The starting design is a nanobody modelled against a colicin immunity protein from Pseudomonas, or possibly one domain of it.

Target sequence: MEVIVTLLDHFIDGRDTSIEAANRLEVLIDNAYPDDNFLQATVEVLACYRPEGGDFIFDVNQVRNRLVETRIYLMKVASL

Starting nanobody: EVQLVESGGGLVQPGGSLRLSCAASGFTISDYRMSWVRQAPGKGLEWIGRIKDDGNTFYNPSLKSLVTISRDNSKNTLYLQMNSLRAEDTATYYCARIPLAYYGGDGDGMNYWGQGTTVTVSS

Predicted starting complex, target first:
């Protein structure tokens, strides 16, 4: 949880939007929440990320938008 | 060689239903995580859902009530059932074998996409 939130915040803030950061987030979220539909959608978006974008790959802005929603979702789940 | 061929697209009226197929060759689909993705004209890619190697499915929450992913391992074929179609569902639909970093042993680590099948929802 703590590492996931740190990496999310760094990606959202633009401090670390590397493919490496996205892959690490993907693995951590997939392992921690293997049965959560919302978070598995985030895993798939991270798996298709390229900073430059492309016809078949999400760009940095599309991923940031998803991660903002993911951060909000995790605040709700973790506060329980 | 890895190939994915989508079919079943076409013109459908609003409120209608359609089942898309994705025939896979060069690999066994039950050994991989398989996804459906779509792209509306002039828009970016939208992830629809995924079926994992164990058969569990995961969906984009905004589409979950409209779509069902399944597969027939004996035909090496992935399916997307779509119901209650709306004009905004007009798009090219792709099946994909997209490697995940956690499961980086999915062969060669490369993304594989079909050519797409076009669905047009119009009266």
């Amino acid at each position: 949880m703590e590492v996931i939130v740190t990496l999310l915040d760094h990606f959202i803030d633009g401090r670390d939007t590397s493919i490496e950061a996205a892959n690490r987030l993907e693995v951590l979220i997939d392992n921690a929440y293997p049965d959560d539909n919302f978070l598995q959608a985030t895993v798939e978006v991270l798996a298709c990320y390229r900073p430059e974008g492309g016809d078949f790959i999400f760009d940095v802005n599309q991923v940031r938008n998803r991660l903002v929603e993911t951060r909000i979702y995790l605040m709700k789940v973790a506060s329980l | 060689e890895v190939q994915l061929v989508e079919s079943g697209g076409g013109l459908v009226q609003p409120g209608g239903s359609l089942r898309l197929s994705c025939a896979a060759s060069g690999f066994t689909i039950s050994d991989y995580r398989m996804s459906w993705v779509r792209q509306a004209p002039g828009k970016g890619l939208e992830w629809i859902g995924r079926i994992k190697d164990d058969g569990n499915t995961f969906y984009n929450p905004s589409l979950k009530s409209l779509v069902t992913i399944s597969r027939d391992n004996s035909k090496n074929t992935l399916y997307l059932q779509m119901n209650s179609l709306r004009a905004e569902d007009t798009a090219t639909y792709y099946c994909a074998r997209i490697p995940l970093a956690y499961y980086g042993g999915d062969g060669d680590g490369m993304n594989y996409w079909g050519q797409g099948t076009t669905v047009t929802v119009s009266s």

Residues are numbered sequentially along each chain, not by an antibody scheme. All structures and binding outcomes here come from calculation, and none has been measured.

The nanobody sits across the target's helices and neighbouring loops. Its R33 and R50 form salt bridges with target D30 and E44, respectively, while its CDR3 lies against target N23, E26, A47 and C48. The framework takes part too: W47 rests on target Q40, A41 and E44, and L45, Y94 and W113 gather around target F56.

## Round 1: positions 102 and 104

What comes of swapping Y to E at position 102 and G to R at position 104, both in CDR3?

Predicted binding is about the same, so the start remains the running best. E102 only brushes target V27, as the tyrosine does. Unlike glycine, R104 reaches target N23, E26 and A47, while binder P61 loses target F38. The swaps may offset each other.

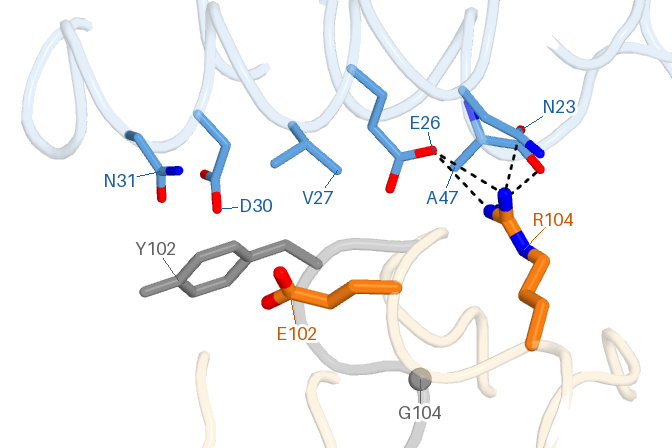
Y to E at position 102 and G to R at position 104, old side chains gray and new orange, with target residues including N23, E26, V27 and A47 in blue. Each close-up shows one of several predicted models, with close polar atoms joined by dashes; the text counts only contacts that most of the models share.

## Round 2: position 98

How does I to V at position 98, in CDR3, fare?

It scores below the running best. Isoleucine rests against target A47 and C48, and the shorter valine may fill that space less well, though the variant cannot be placed reliably.

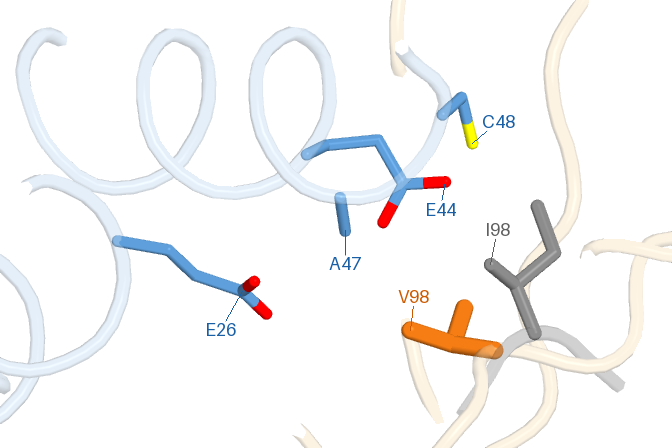
I to V at position 98, with target E44, A47 and C48.

## Round 3: positions 50 and 100

What about R to Y at position 50, in CDR2, with L to H at position 100, in CDR3?

The pair scores level with the running best and is not kept. Y50 still hydrogen-bonds to target Q40 but trades the salt bridge with target E44 for packing. H100 replaces packing against target E26 with a hydrogen bond.

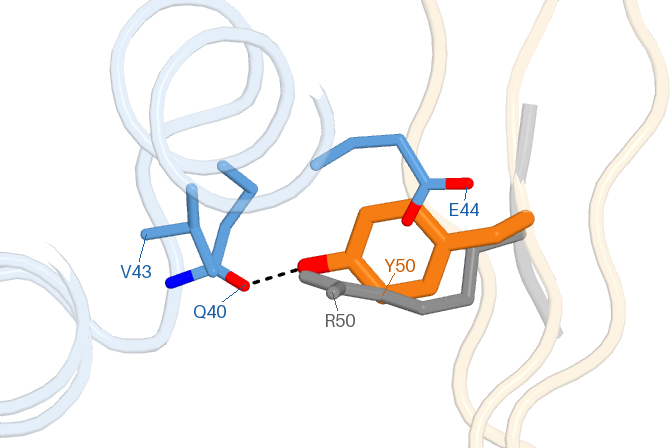
R to Y at position 50, with target Q40, V43 and E44.

## Round 4: positions 59 and 98

What if Y to T at position 59, in CDR2, accompanies I to V at position 98?

Predicted binding is weaker, and the variant's placement is uncertain. Y59 bonds to target N37 through its backbone, which threonine could also do. The valine, already disfavored alone, may be explanation enough.

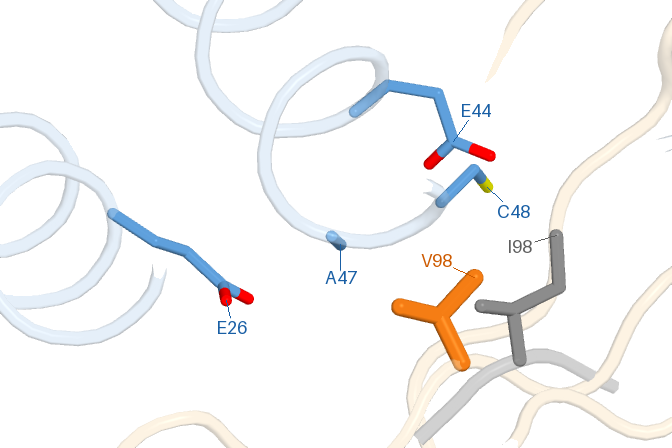
I to V at position 98, beside target A47 and C48.

## Round 5: positions 58 and 59

How does CDR2 take F to M at position 58 and Y to L at position 59?

The calculation disfavors the pair. F58 lies against target P34, D35, N37 and Q40, and flexible methionine may fit there less well. With no dependable structure, however, neither swap can be singled out.

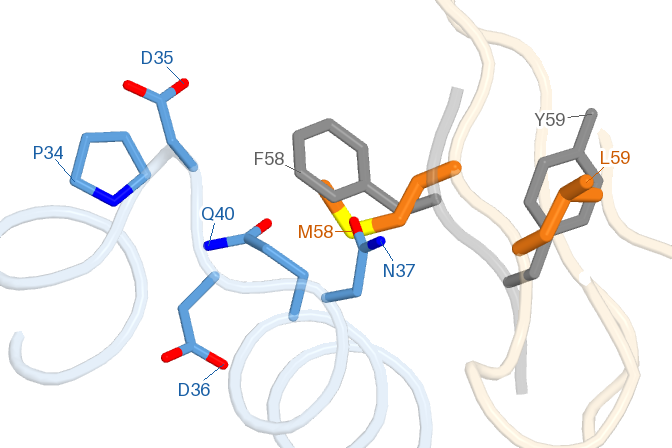
F to M at position 58 and Y to L at position 59, with target P34, D35, N37 and Q40.

## Round 6: position 98

What does I to Y at position 98 do?

The variant is predicted to bind worse and has no clear placement. Tyrosine may be too bulky beside target A47 and C48. Since valine also scores below isoleucine, the site seems sensitive to size and shape.

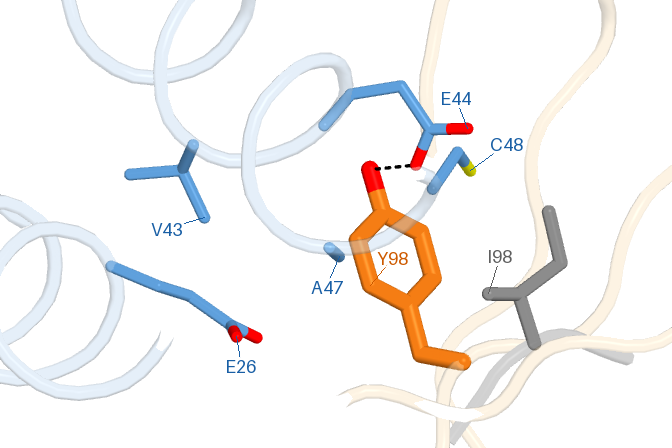
I to Y at position 98, with target E44, A47 and C48.

## Round 7: positions 58 and 103

What follows from F to N at position 58 and Y to R at position 103, in CDR3?

Predicted binding is far stronger, and this becomes the running best. N58 keeps contact with target Q40 and hydrogen-bonds to the backbone of target P34, which phenylalanine's ring cannot do. Binder N111 gains a bond to the backbone of target A47, and binder I98 exchanges that residue for target E44.

Position 103 has no lasting contact before or after. The contacts point toward asparagine, but arginine's charge could also suit this acidic target, so the credit stays with the pair.

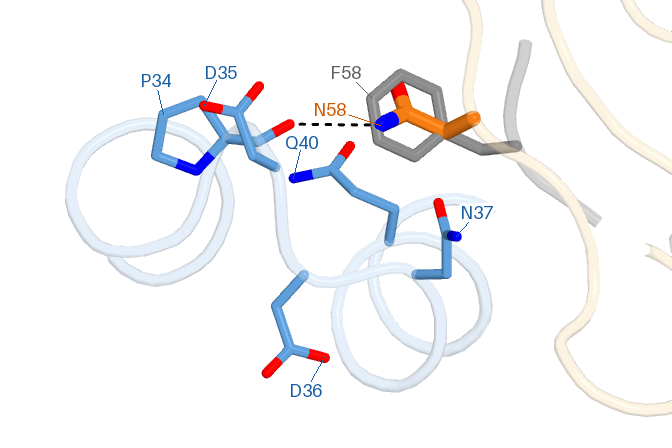
F to N at position 58, with target P34, N37 and Q40.

## Round 8: position 102

How does Y to E at position 102 fare alone?

It scores far below the running best. E102 sits more closely against target V27, but binder L100 loses target D30 and binder N111 loses its bond to target A47. A negative charge is plausibly unwelcome beside a hydrophobic valine on an acidic helix.

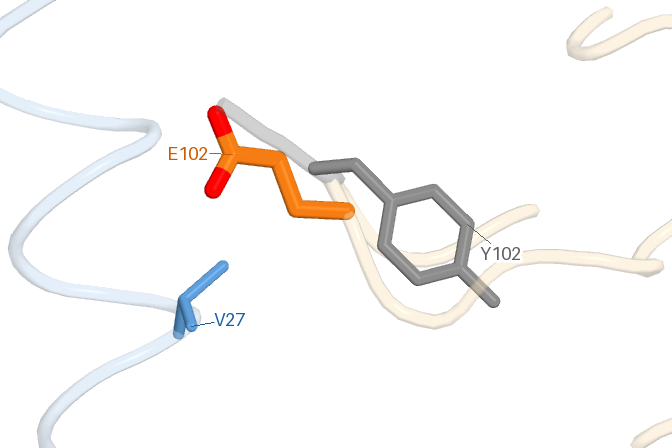
Y to E at position 102, with target V27.

## Round 9: position 58

And N to K at position 58?

By the model, this variant is much less likely to bind, and its position is unresolved. The long lysine probably cannot reproduce asparagine's close hydrogen bond to the backbone of target P34.

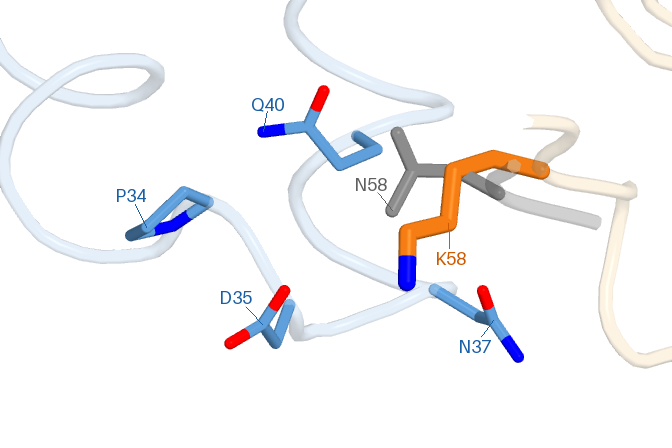
N to K at position 58, with target P34, D35 and Q40.

## Round 10: position 104

What does G to R at position 104 do by itself?

It is favored by the calculation and joins the running best. Where glycine makes no steady contact, arginine forms a salt bridge with target E26, hydrogen-bonds to target N23 and leans on target A47. Its reach and charge appear to suit this patch, a benefit that E102 may mask in round 1.

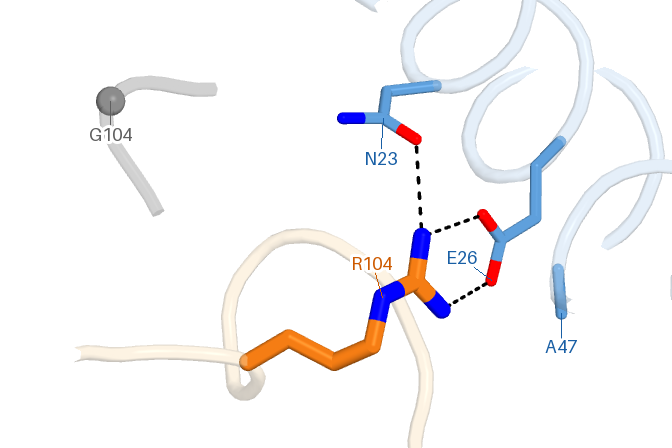
G to R at position 104, with the old binder laid onto the new pose, near target N23, E26 and A47.

## Round 11: positions 59 and 100

Where do Y to Q at position 59 and L to I at position 100 lead?

Predicted binding hardly moves, and neither is kept. Q59 preserves the backbone bond to target N37, which needs no particular side chain. I100 covers target E26 and D30 as leucine does, adding target V27 without evident gain.

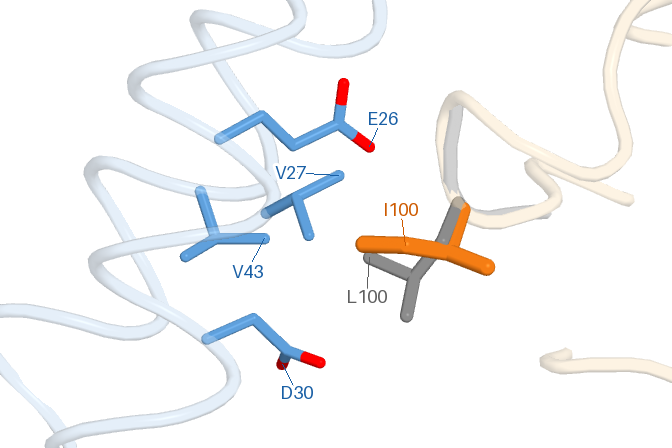
L to I at position 100, with target E26, V27 and D30.

## Round 12: position 99

What is the effect of P to L at position 99, in CDR3?

Predicted binding is far weaker. Both residues merely graze the target. Binder N58 moves its hydrogen bond from target P34 to N37, while binder L100 and R104 gain contacts, so the contacts explain little. Proline's rigid ring may help hold the loop in shape.

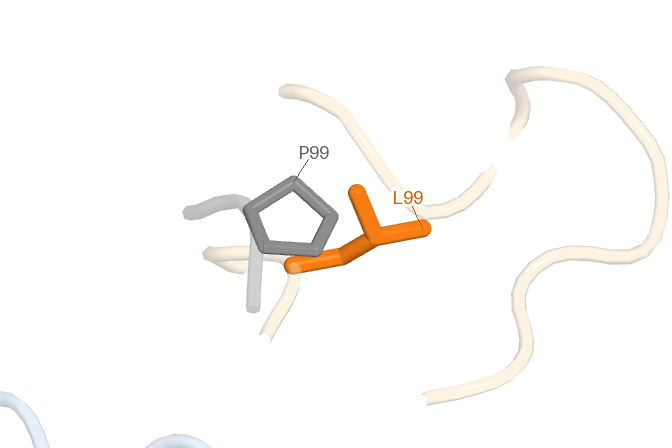
P to L at position 99, with no target residue near enough to draw.

## Round 13: positions 59 and 110

What about Y to Q at position 59 with M to E at position 110, in CDR3?

The calculation has no clear preference, so the running best stands. The backbone bond from position 59 to target N37 persists, and neither residue at 110 steadily meets the target, which may explain the tolerance.

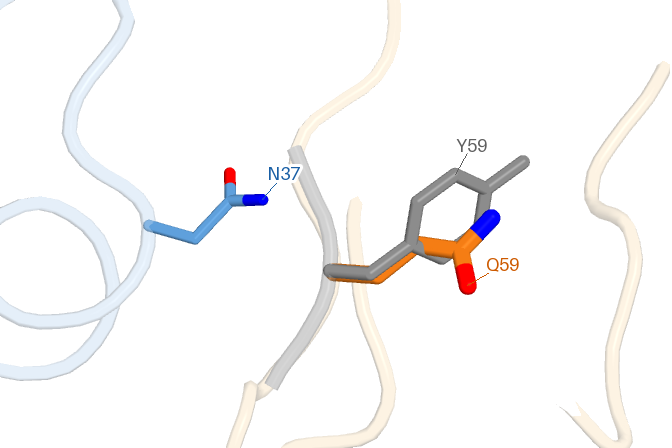
Y to Q at position 59, with target N37.

## Round 14: position 101

How does CDR3 take A to H at position 101?

The variant is predicted to bind much worse. Alanine nestles against target N23 and bonds through its backbone to target E26, whereas histidine only skims them. Binder R104 also loses its bonds to those residues, suggesting that the larger ring displaces the loop.

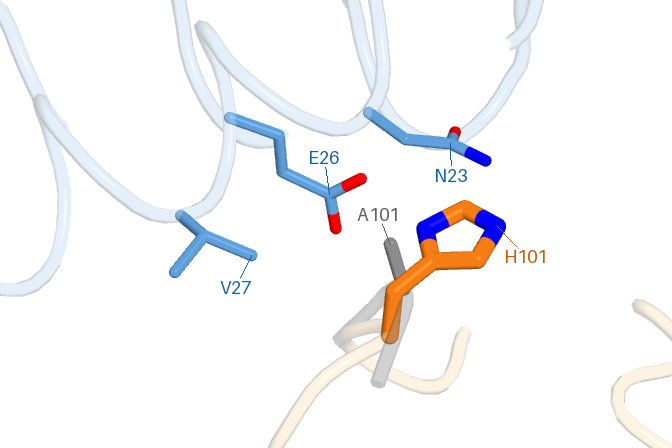
A to H at position 101, with target N23, E26 and V27.

## Round 15: positions 99 and 103

What happens with P to L at position 99 and R to Y at position 103?

The pair is strongly disfavored by the calculation. Neither position grips the target, yet binder R50 and N58 lose bonds to its backbone, and binder I98 loses target E44. L99 alone is already costly, so the role of R103 stays open.

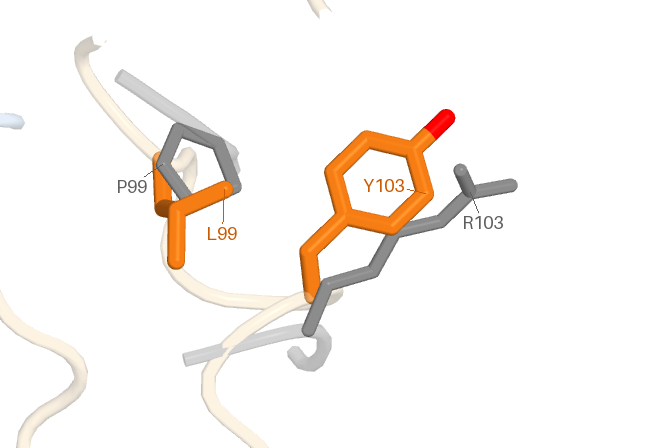
P to L at position 99 and R to Y at position 103, with no target residue close enough to show.

## Round 16: positions 58 and 111

What comes of N to I at position 58 and N to H at position 111, in CDR3?

The variant scores far below the running best and yields no trustworthy structure. Both asparagines bond to the target's backbone, at P34 and A47 respectively. Isoleucine's side chain cannot do so and histidine has a different shape, so either could be responsible.

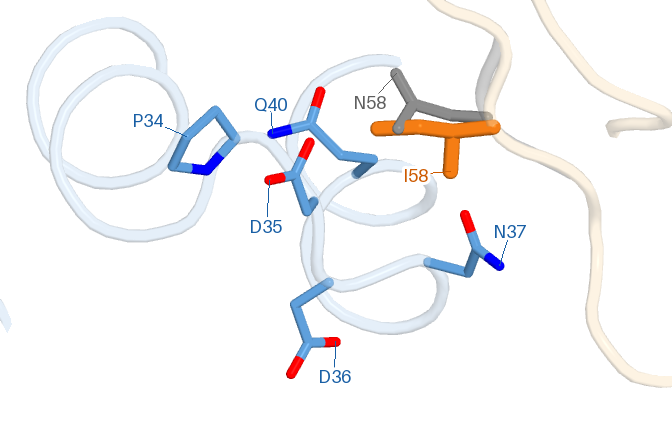
N to I at position 58, with the variant laid onto the earlier design's pose, near target P34, N37 and Q40.

## Round 17: position 100

How does L to I at position 100 fare alone?

Predicted binding is essentially unchanged, and leucine stays. Both side chains lie against target E26 and D30, and their similar size probably lets either serve.

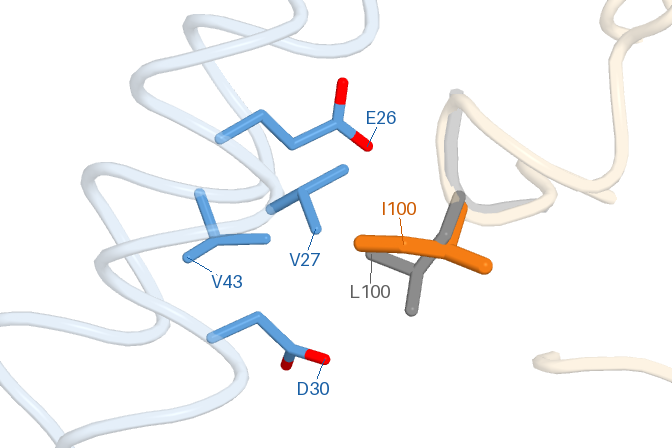
L to I at position 100, beside target E26, V27, D30 and V43.

## What the predictions favor

The best design overall carries F to N at position 58, Y to R at position 103 and G to R at position 104. It is predicted to bind far better than the start, with moderate confidence in the modelled interface.

Final nanobody: EVQLVESGGGLVQPGGSLRLSCAASGFTISDYRMSWVRQAPGKGLEWIGRIKDDGNTNYNPSLKSLVTISRDNSKNTLYLQMNSLRAEDTATYYCARIPLAYRRGDGDGMNYWGQGTTVTVSS

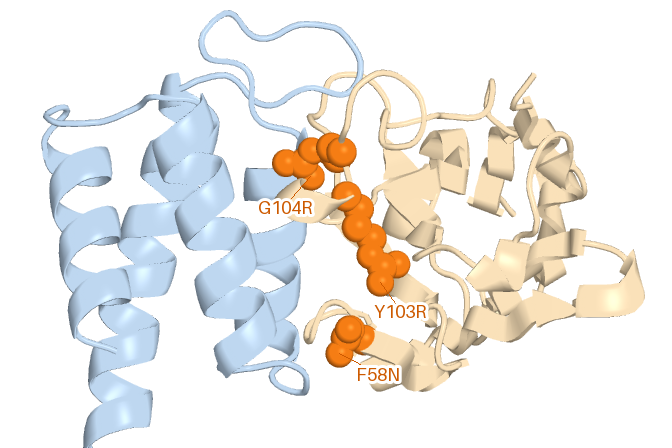
The final complex, target pale blue and binder pale orange, with side chains that differ from the start as orange spheres.

The predictions favor a binder that meets the target's acidic helices with well-placed arginines: R33 at target D30, R104 at target E26 and R50 at target E44, although tyrosine at 50 is tolerated alongside H100. Hydrophobic framework residues, never varied here, complete the interface, with W47 against a target helix and L45, Y94 and W113 around target F56.

The preferred binder has compact asparagines at 58 and 111 to bond with the target's backbone, though 111 is never tested alone. Its CDR3 has isoleucine at 98, rigid proline at 99, leucine or isoleucine at 100 and small alanine at 101. Position 59 binds through its backbone and accepts glutamine, while the contribution of R103 is unresolved.

The calculation disfavors lysine at binder position 58, valine or tyrosine at 98, leucine at 99, a bulky histidine at 101 and an acidic glutamate at 102.